# Sequence changes in an antibody Fv designed against ribosomal protein eL31

The target is large ribosomal subunit protein eL31 from Caldivirga.

Target sequence: MSSNEIILTINLRDVKEASRRIRAPYAARFIKRIIARYVKVDEDKVKLNENLNNLLWSRGIQKPPSRIKVKVTKREDGSVLVEYQG

Starting Fv, numbered sequentially along each chain: VH: QVQLVQSGAEVKKPGASVKVSCKASGYTFTDYYSNWVRQAPRQGLEWMGMINPSNGNTRYAQKFKDRVTMTRDTSTSTVYMELSSLRSEDTAVYYCAREPAFGLPKESDYWGQGTLVTVSS VL: DIVMTQTPLSLSVTPGQPASISCRSSESLDQHIDIIELYWYLHKPGQPPQLLIYLGSNRASGVPDRFSGSGSGTDFTLKISRVEAEDVGVYYCMQDLDNPATFGGGTKVEIK

Predicted complex (target, then binder):
């Protein structure tokens, strides 16, 4: 296992409380903020991978799960990649 | 075997600086962060800051930010903590401790033996 | 800074009896993420601190199973099911959710 990755479960209750109109952009920002705080990097260093973005911007975000599992990877360029795991 | 060996005890006057070394062996030096924690007499443990030895990046507790400098020498696998403008309340035992790098669980740790720094007039 | 408050300040325990130490954080350590950056250390006189529990409830390598950690949110507990003479020292909780990492004030455990 790479020394530069971790698995996290994120509580999405706050996302569910947002209105449907803003839920996808709110979810993306929420995830970036939480991950940035946890891994102690600037929020603009946190990138969501394609399958996580697809989850957030699809019709599924209208009824998001209460929790999502993500893999968080620190890349060589200093960015932090967040990938949906389940 | 993992070892962290610190430099010996120091006696300093107020206003001076102290530089404590911590030599690592038995593991890949750049895979682990180095933390510095101190304990003043009759006080609890206090985190001071940390250094990533792979790139030299540091994070300091706000309390020490203006007086502490942490550095490393990758060729000797040694980290250093320098505390300047010493006061009597800086009298403490100073510990280095390794921390797994990003993404590794902190399921074990290793600490140096501690370095007593005494600041007296 | 996240403040960690430990109780009690000291415990005097008959050998073989249980002990329980409480740690309370000034903000939740698990509001948004399931990983609890909460650690327990034992500091014996003349030795460096020793990690007992990591990530809230996991025993560190070589730590006897009489030590257990539990808790969530802001309330955390270290339990020693049967205190032994070798368990004497000062116990500290520590959070690493936020910078700076902060320790509780400590709980001194002694044998009666």
């Amino acid at each position: 296992m790479s020394s530069n990755e971790i698995i996290l479960t994120i509580n999405l209750r706050d996302v569910k409380e947002a209105s449907r109109r803003i839920r996808a952009p709110y979810a993306a920002r929420f995830i970036k903020r939480i991950i940035a705080r946890y891994v102690k990097v600037d929020e603009d260093k946190v990138k969501l991978n394609e399958n996580l973005n697809n989850l957030l911007w699809s019709r599924g975000i209208q009824k998001p799960p209460s929790r999502i599992k993500v893999k968080v990877t620190k890349r060589e360029d200093g960015s932090v990649l967040v990938e949906y795991q389940g | 075997q993992v070892q962290l060996v610190q430099s010996g005890a120091e006696v300093k006057k107020p206003g001076a600086s102290v530089k404590v070394s911590c030599k690592a062996s038995g593991y890949t030096f750049t895979d682990y962060y180095s933390n510095w924690v101190r304990q003043a007499p009759r006080q609890g443990l206090e985190w001071m800051g940390m250094i990533n030895p792979s790139n030299g990046n540091t994070r300091y507790a706000q309390k020490f930010k203006d007086r502490v400098t942490m550095t490393r020498d990758t060729s000797t696998s040694t980290v250093y903590m320098e505390l300047s403008s010493l006061r009597s309340e800086d009298t403490a035992v100073y510990y280095c401790a390794r921390e797994p790098a990003f993404g590794l669980p902190k399921e074990s740790d290793y600490w140096g033996q501690g370095t007593l720094v005494t600041v007296s007039s | 800074d996240i403040v960690m408050t430990q109780t009690p300040l000291s415990l005097s325990v008959t050998p073989g009896q249980p002990a329980s130490i409480s740690c309370r954080s000034s903000e939740s350590l698990d509001q948004h993420i399931d990983i609890i950056e909460l650690y327990w250390y034992l500091h014996k006189p003349g030795q460096p601190p020793q990690l007992l529990i990591y990530l809230g409830s996991n025993r560190a390598s070589g730590v006897p199973d009489r030590f257990s950690g539990s808790g969530s949110g802001t309330d955390f507990t270290l339990k020693i099911s049967r205190v032994e003479a070798e368990d004497v020292g000062v116990y500290y909780c520590m959070q690493d959710l936020d910078n700076p990492a902060t320790f509780g004030g400590g709980t001194k455990v002694e044998i009666k």

All structures and effects on binding described here are computed, and none has been measured.

## 1. Heavy F102V and heavy G103R

The first step changes neighbouring residues in CDR-H3. Heavy F102 rests against target N4, V39, V72, T73 and K74, while heavy G103 only grazes target I6. In predicted binding against the starting design, which is the first incumbent, the advantage goes to the incumbent.

The variant has no reliable modelled pose. Valine may be too short to cover the patch under the phenylalanine, or arginine may be hard to accommodate, but their effects cannot be separated.

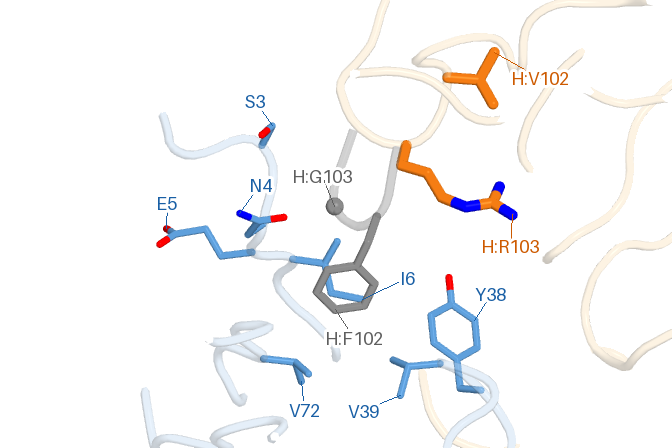
Heavy F102V and G103R are laid onto the earlier design's pose near target I6, V39 and V72, with old side chains gray, new ones orange and target residues blue. Each close-up shows one of several predicted models, with close polar atoms joined by dashes; the description keeps to bonds found in a majority of the models.

## 2. Heavy F102T

Heavy F102T alone replaces the ring that lies against target V39, V72 and their neighbours. The predicted effect on binding is a probable impairment, and the incumbent stays.

No dependable pose emerges. Threonine is short, branched close to the backbone and partly polar, so it plausibly offers too little nonpolar surface to the target valines.

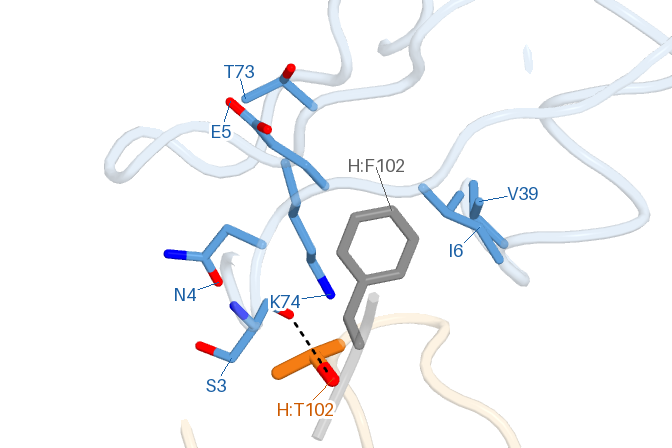
Heavy F102T is shown with target N4, I6, V39, T73 and K74.

## 3. Heavy F102L

Heavy F102L puts an aliphatic side chain where the ring meets target N4, V39, V72, T73 and K74. If this change is made, the Fv is expected to bind about equally well, and the incumbent is retained.

Leucine keeps contact only with target V39 and K74. The tie suggests that a sufficiently long hydrophobic side chain can serve here without being aromatic.

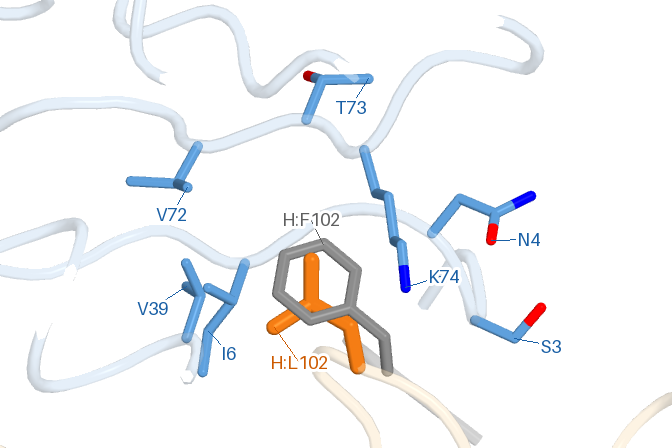
Heavy F102L is shown with target N4, V39, V72, T73 and K74.

## 4. Heavy L104N and light D98R

Heavy L104, in CDR-H3, touches target S3, and light D98, in CDR-L3, forms a salt bridge with target R37. The takeaway for heavy L104N with light D98R is that predicted binding deteriorates, so neither is kept.

The variant cannot be placed with confidence. Turning the acidic partner of target R37 into another arginine is a plausible cause, although the loss of the heavy-chain leucine may contribute.

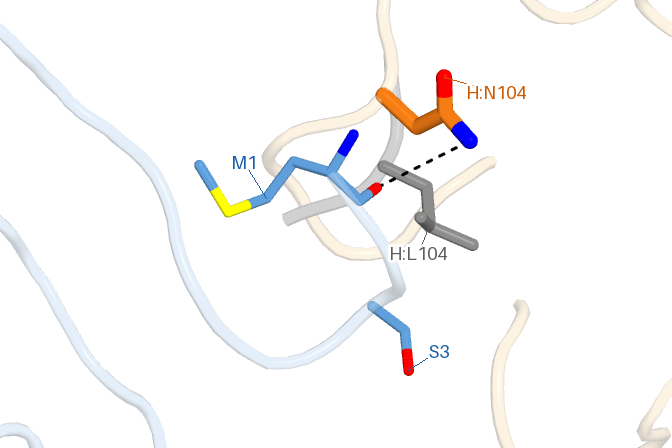
Heavy L104N is shown with target M1 and S3.

## 5. Heavy F102L and light D34G

Heavy F102L, at the patch around target V39, now accompanies light D34G in CDR-L1. Light D34 hydrogen-bonds to target T9 through both its backbone and its side chain. Compared with the incumbent, the variant is predicted to bind more weakly and is set aside.

Its pose is uncertain. Because heavy F102L alone is about neutral, suspicion falls on the glycine, which removes a hydrogen-bonding side chain and may loosen the loop.

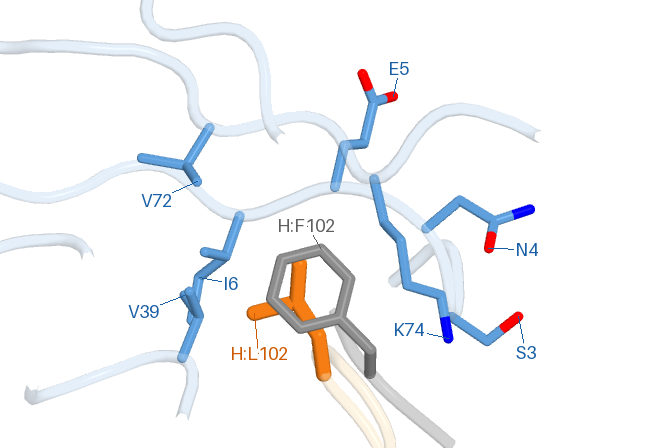
Heavy F102L is shown with target N4, I6, V39, V72 and K74.

## 6. Light D98F

Light D98F replaces the aspartate that lies against target R37 and pairs with its charge. It would seem that the change leaves predicted affinity lower, and the aspartate stays.

There is no trustworthy pose to inspect. Phenylalanine cannot form the salt bridge, and this result, together with step 4, suggests that the position benefits from a negative charge.

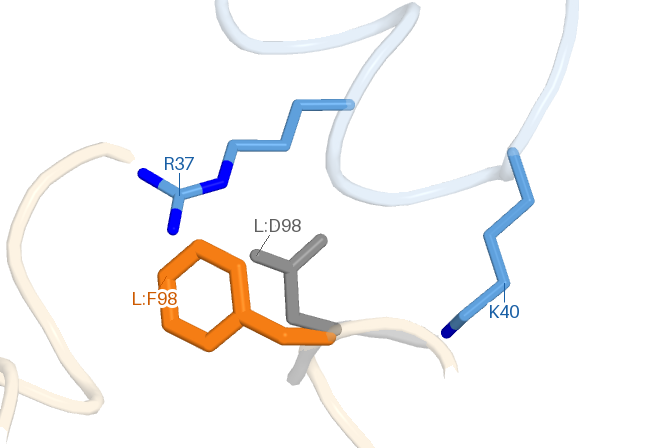
Light D98F is laid onto the earlier design's pose beside target R37 and K40.

## 7. Light L97R

Light L97, in CDR-L3, makes only glancing contact with target R37 and K40. Between light L97R and the incumbent, the predicted advantage goes to the variant, which becomes the new incumbent.

The arginine sits close to the like charge of target R37. The salt bridge from light E27 to target R37 disappears, as does the hydrogen bond from light E37 to target Y38. These shifts would ordinarily be unfavourable, so the contacts do not explain the gain.

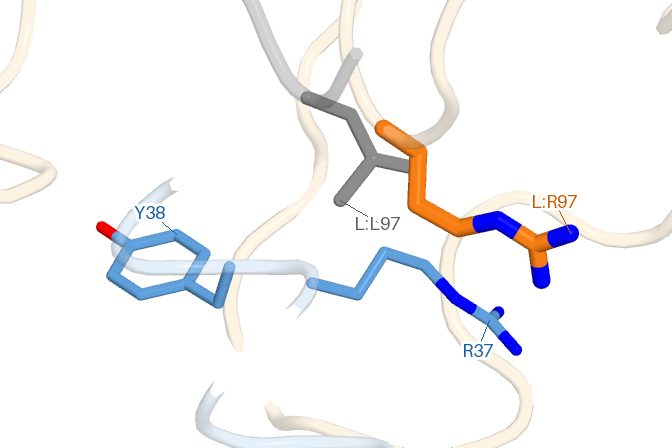
Light L97R is shown with target R37 and Y38.

## 8. Heavy N55D

Heavy N55D introduces a negative charge at a CDR-H2 position that has no persistent contact with the target. The computed effect is a probable improvement in binding, and the change is carried forward alongside light L97R.

The aspartate makes no lasting contact either. Longer-range attraction to basic target residues is conceivable, but no direct interaction accounts for the result.

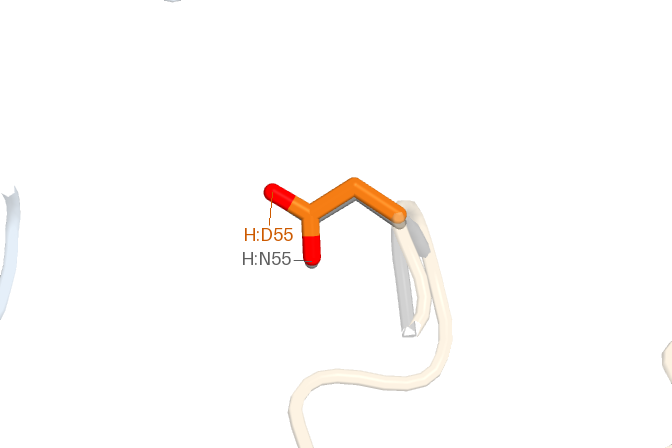
Heavy N55D is shown, with no target residue near enough to be drawn.

## 9. Light R97L

Light R97L restores the original leucine in place of the arginine, which in the incumbent lies against target R37 despite their shared charge. If this reversal is made, the Fv is predicted to bind worse, so arginine is retained.

Leucine also touches target R37, and light D98 gains close contact with the same residue. The comparison agrees with step 7, now with heavy D55 present, but the contacts still leave the preference unexplained.

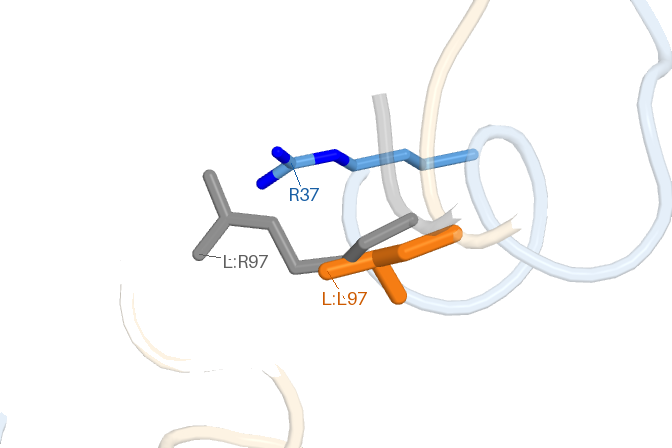
Light R97L is shown with target R37.

## 10. Heavy F102M

In the incumbent, heavy F102 contacts target N4, I6, V39, V72, T73 and K74. The takeaway for heavy F102M is that modelled binding holds roughly steady, and phenylalanine remains.

Methionine reaches the same residues except target I6. Like leucine, it probably supplies enough length and nonpolar surface to stand in for the ring, which the shorter valine and threonine may not.

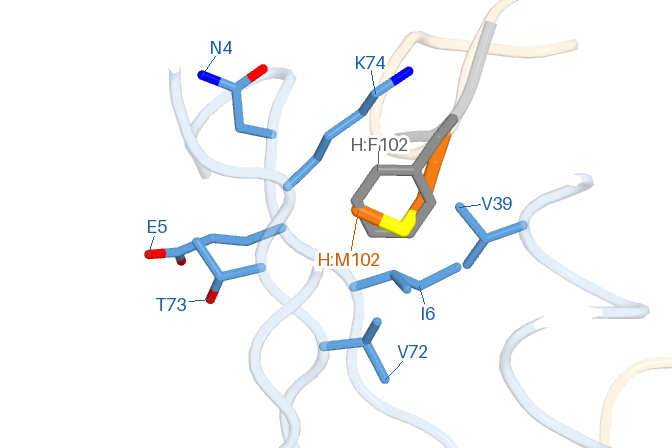
Heavy F102M is shown with target N4, I6, V39, V72, T73 and K74.

## 11. Heavy M50Y and light R97E

Heavy M50, in CDR-H2, rests against target K40, and light R97 lies alongside target R37. Against the incumbent, heavy M50Y with light R97E gives much weaker predicted binding, and both are dropped.

Tyrosine still touches target K40, but glutamate hardly reaches target R37. Light D98 loses its salt bridge to target R37, and heavy R59 loses contact with target K40. New hydrogen bonds link heavy Y33 to the target K40 backbone and heavy N57 to target D42, apparently without compensating. The bulkier tyrosine or the added acid beside light D98 could disturb this region, and the step does not distinguish them.

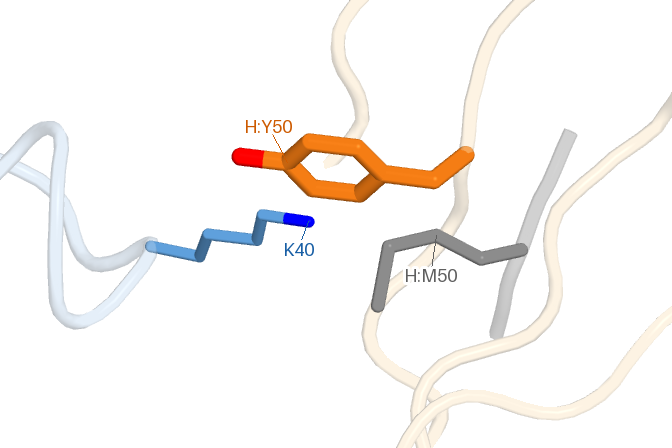
Heavy M50Y is shown with target K40.

## 12. Light I33V and light D34Y

Both changes fall in CDR-L1, where light I33 contacts target Y38 and light D34 hydrogen-bonds to T9 on a target strand. The pair would seem to leave computed affinity far lower, and the incumbent stands.

Valine touches target L8 and Y38. Tyrosine keeps the backbone pairing with target T9, spreads over target T9, I10, N11 and R67, and hydrogen-bonds to N11. The aspartate's side-chain hydrogen bonds to target T9 are gone, however. They may matter more than the broader contact, although a cost from the valine cannot be excluded.

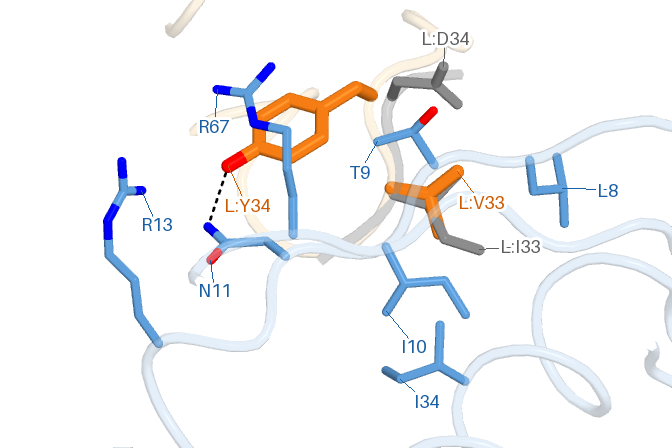
Light D34Y and I33V are shown with target L8, T9, I10, N11 and R67.

## 13. Light D96W

Light D96, in CDR-L3, forms a salt bridge with target K40. Between light D96W and the incumbent, a large predicted advantage goes to the incumbent.

Tryptophan lies against target K40 and makes a backbone hydrogen bond to it, but the lysine loses its salt bridges to both light D96 and heavy E99. Light E37 pairs with it instead, while heavy R59 trades contact with target K40 for a salt bridge to target D42. The likely cost is that a bulky, neutral ring disrupts the acidic surroundings of the lysine, and the substitute pairings do not make up for it.

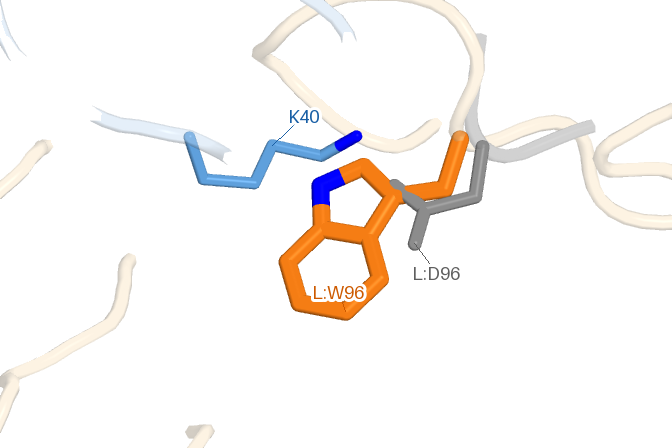
Light D96W is shown with target K40.

## 14. Light D34G

Light D34G, now made alone, removes the side chain that touches and hydrogen-bonds to target T9. The prediction is a probable impairment of binding, and a large one, so the aspartate is kept.

No reliable pose is obtained. Glycine could in principle keep the backbone pairing, but it lacks the side-chain hydrogen bonds and adds flexibility. Loss of those bonds is a possible explanation shared with steps 5 and 12.

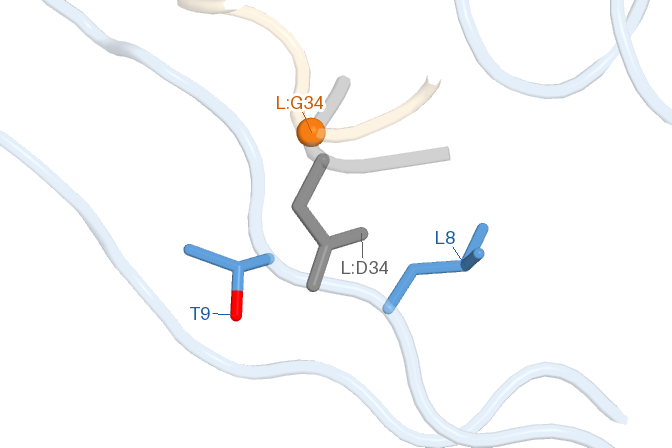
Light D34G is laid onto the earlier design's pose beside target L8 and T9.

## 15. Heavy Y33F and heavy G103N

Heavy Y33, in CDR-H1, lies against target K40, while heavy G103 only brushes target S3 and I6. If heavy Y33F and G103N are made together, the Fv is expected to bind better, and this variant becomes the incumbent.

Phenylalanine preserves the contact with target K40. Asparagine hydrogen-bonds to the backbone of target S3 and rests against target N4. Meanwhile, heavy F102 gives up target N4 and T73, and light D34 gains contact with target L8. The new hold on the target's N-terminal loop is a plausible source of the gain, but neither change is tested alone.

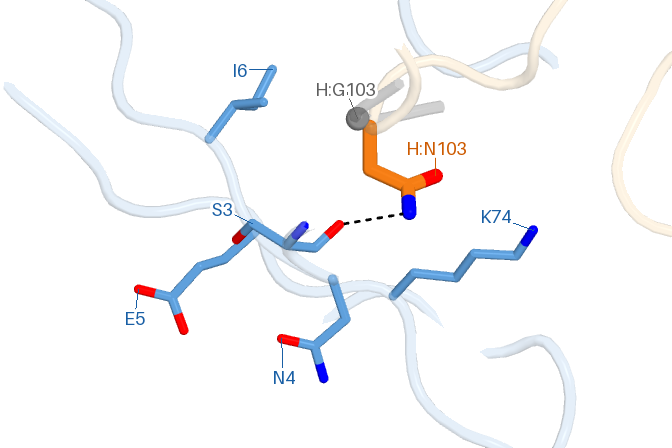
Heavy G103N is shown with target S3, N4, E5, I6 and K74.

## 16. Heavy S108F

Heavy S108F places a large ring at a CDR-H3 position with no sustained target contact. The takeaway is that predicted binding deteriorates, and serine is retained.

The phenylalanine does not engage the target either. Heavy F102 gains contact with target N4, E5 and T73, while heavy N103 loses target N4 and light D34 loses target L8. The change may therefore act indirectly, by altering how the loop sits.

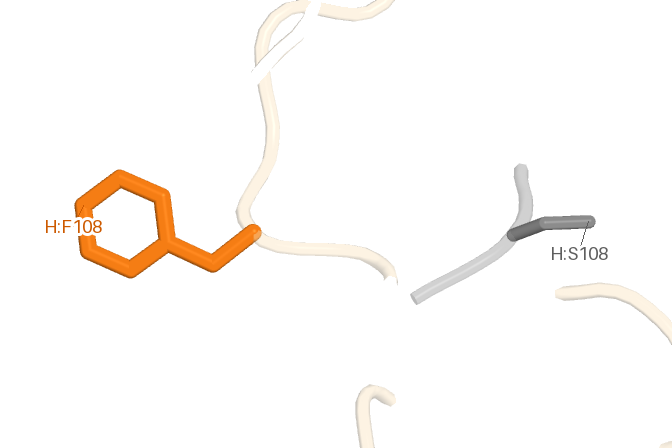
Heavy S108F is shown with the old binder laid onto the new pose and no target residue near enough to be drawn.

## Resulting design

The best design overall is the variant from step 15, which carries heavy Y33F, N55D and G103N together with light L97R. It is predicted to bind far better than the starting design, and its interface is modelled with confidence.

Final sequence: VH: QVQLVQSGAEVKKPGASVKVSCKASGYTFTDYFSNWVRQAPRQGLEWMGMINPSDGNTRYAQKFKDRVTMTRDTSTSTVYMELSSLRSEDTAVYYCAREPAFNLPKESDYWGQGTLVTVSS VL: DIVMTQTPLSLSVTPGQPASISCRSSESLDQHIDIIELYWYLHKPGQPPQLLIYLGSNRASGVPDRFSGSGSGTDFTLKISRVEAEDVGVYYCMQDRDNPATFGGGTKVEIK

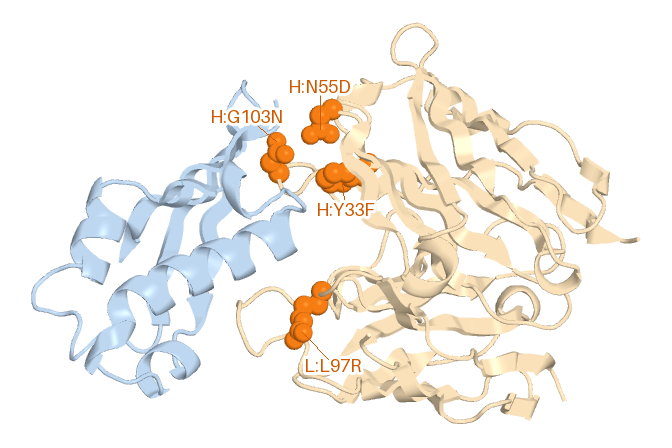
The whole final complex is shown with the target pale blue, the binder pale orange and side chains that differ from the start as orange spheres.

## What the target asks of a binder

The predictions favour aspartate at light 34, 96 and 98. Light D34 hydrogen-bonds to the target strand at T9, light D96 joins heavy E99 in pairing with target K40, and light D98 pairs with target R37. Nearby, light H32, I33 and I35 cover a nonpolar surface formed by target L8, F30, I34 and Y38, although none is varied alone.

Heavy 102 is best served by a sizeable hydrophobic side chain against target V39 and K74, with phenylalanine, leucine and methionine about equivalent. Heavy F33 and N103 are favoured as a pair. Light R97 and heavy D55 are each preferred for reasons the contacts do not reveal.

The predictions argue against replacing those light-chain aspartates, even with aromatic residues that offer more surface. They also disfavour a short, branched side chain at heavy 102, phenylalanine at heavy 108, and the combination of heavy M50Y with light R97E.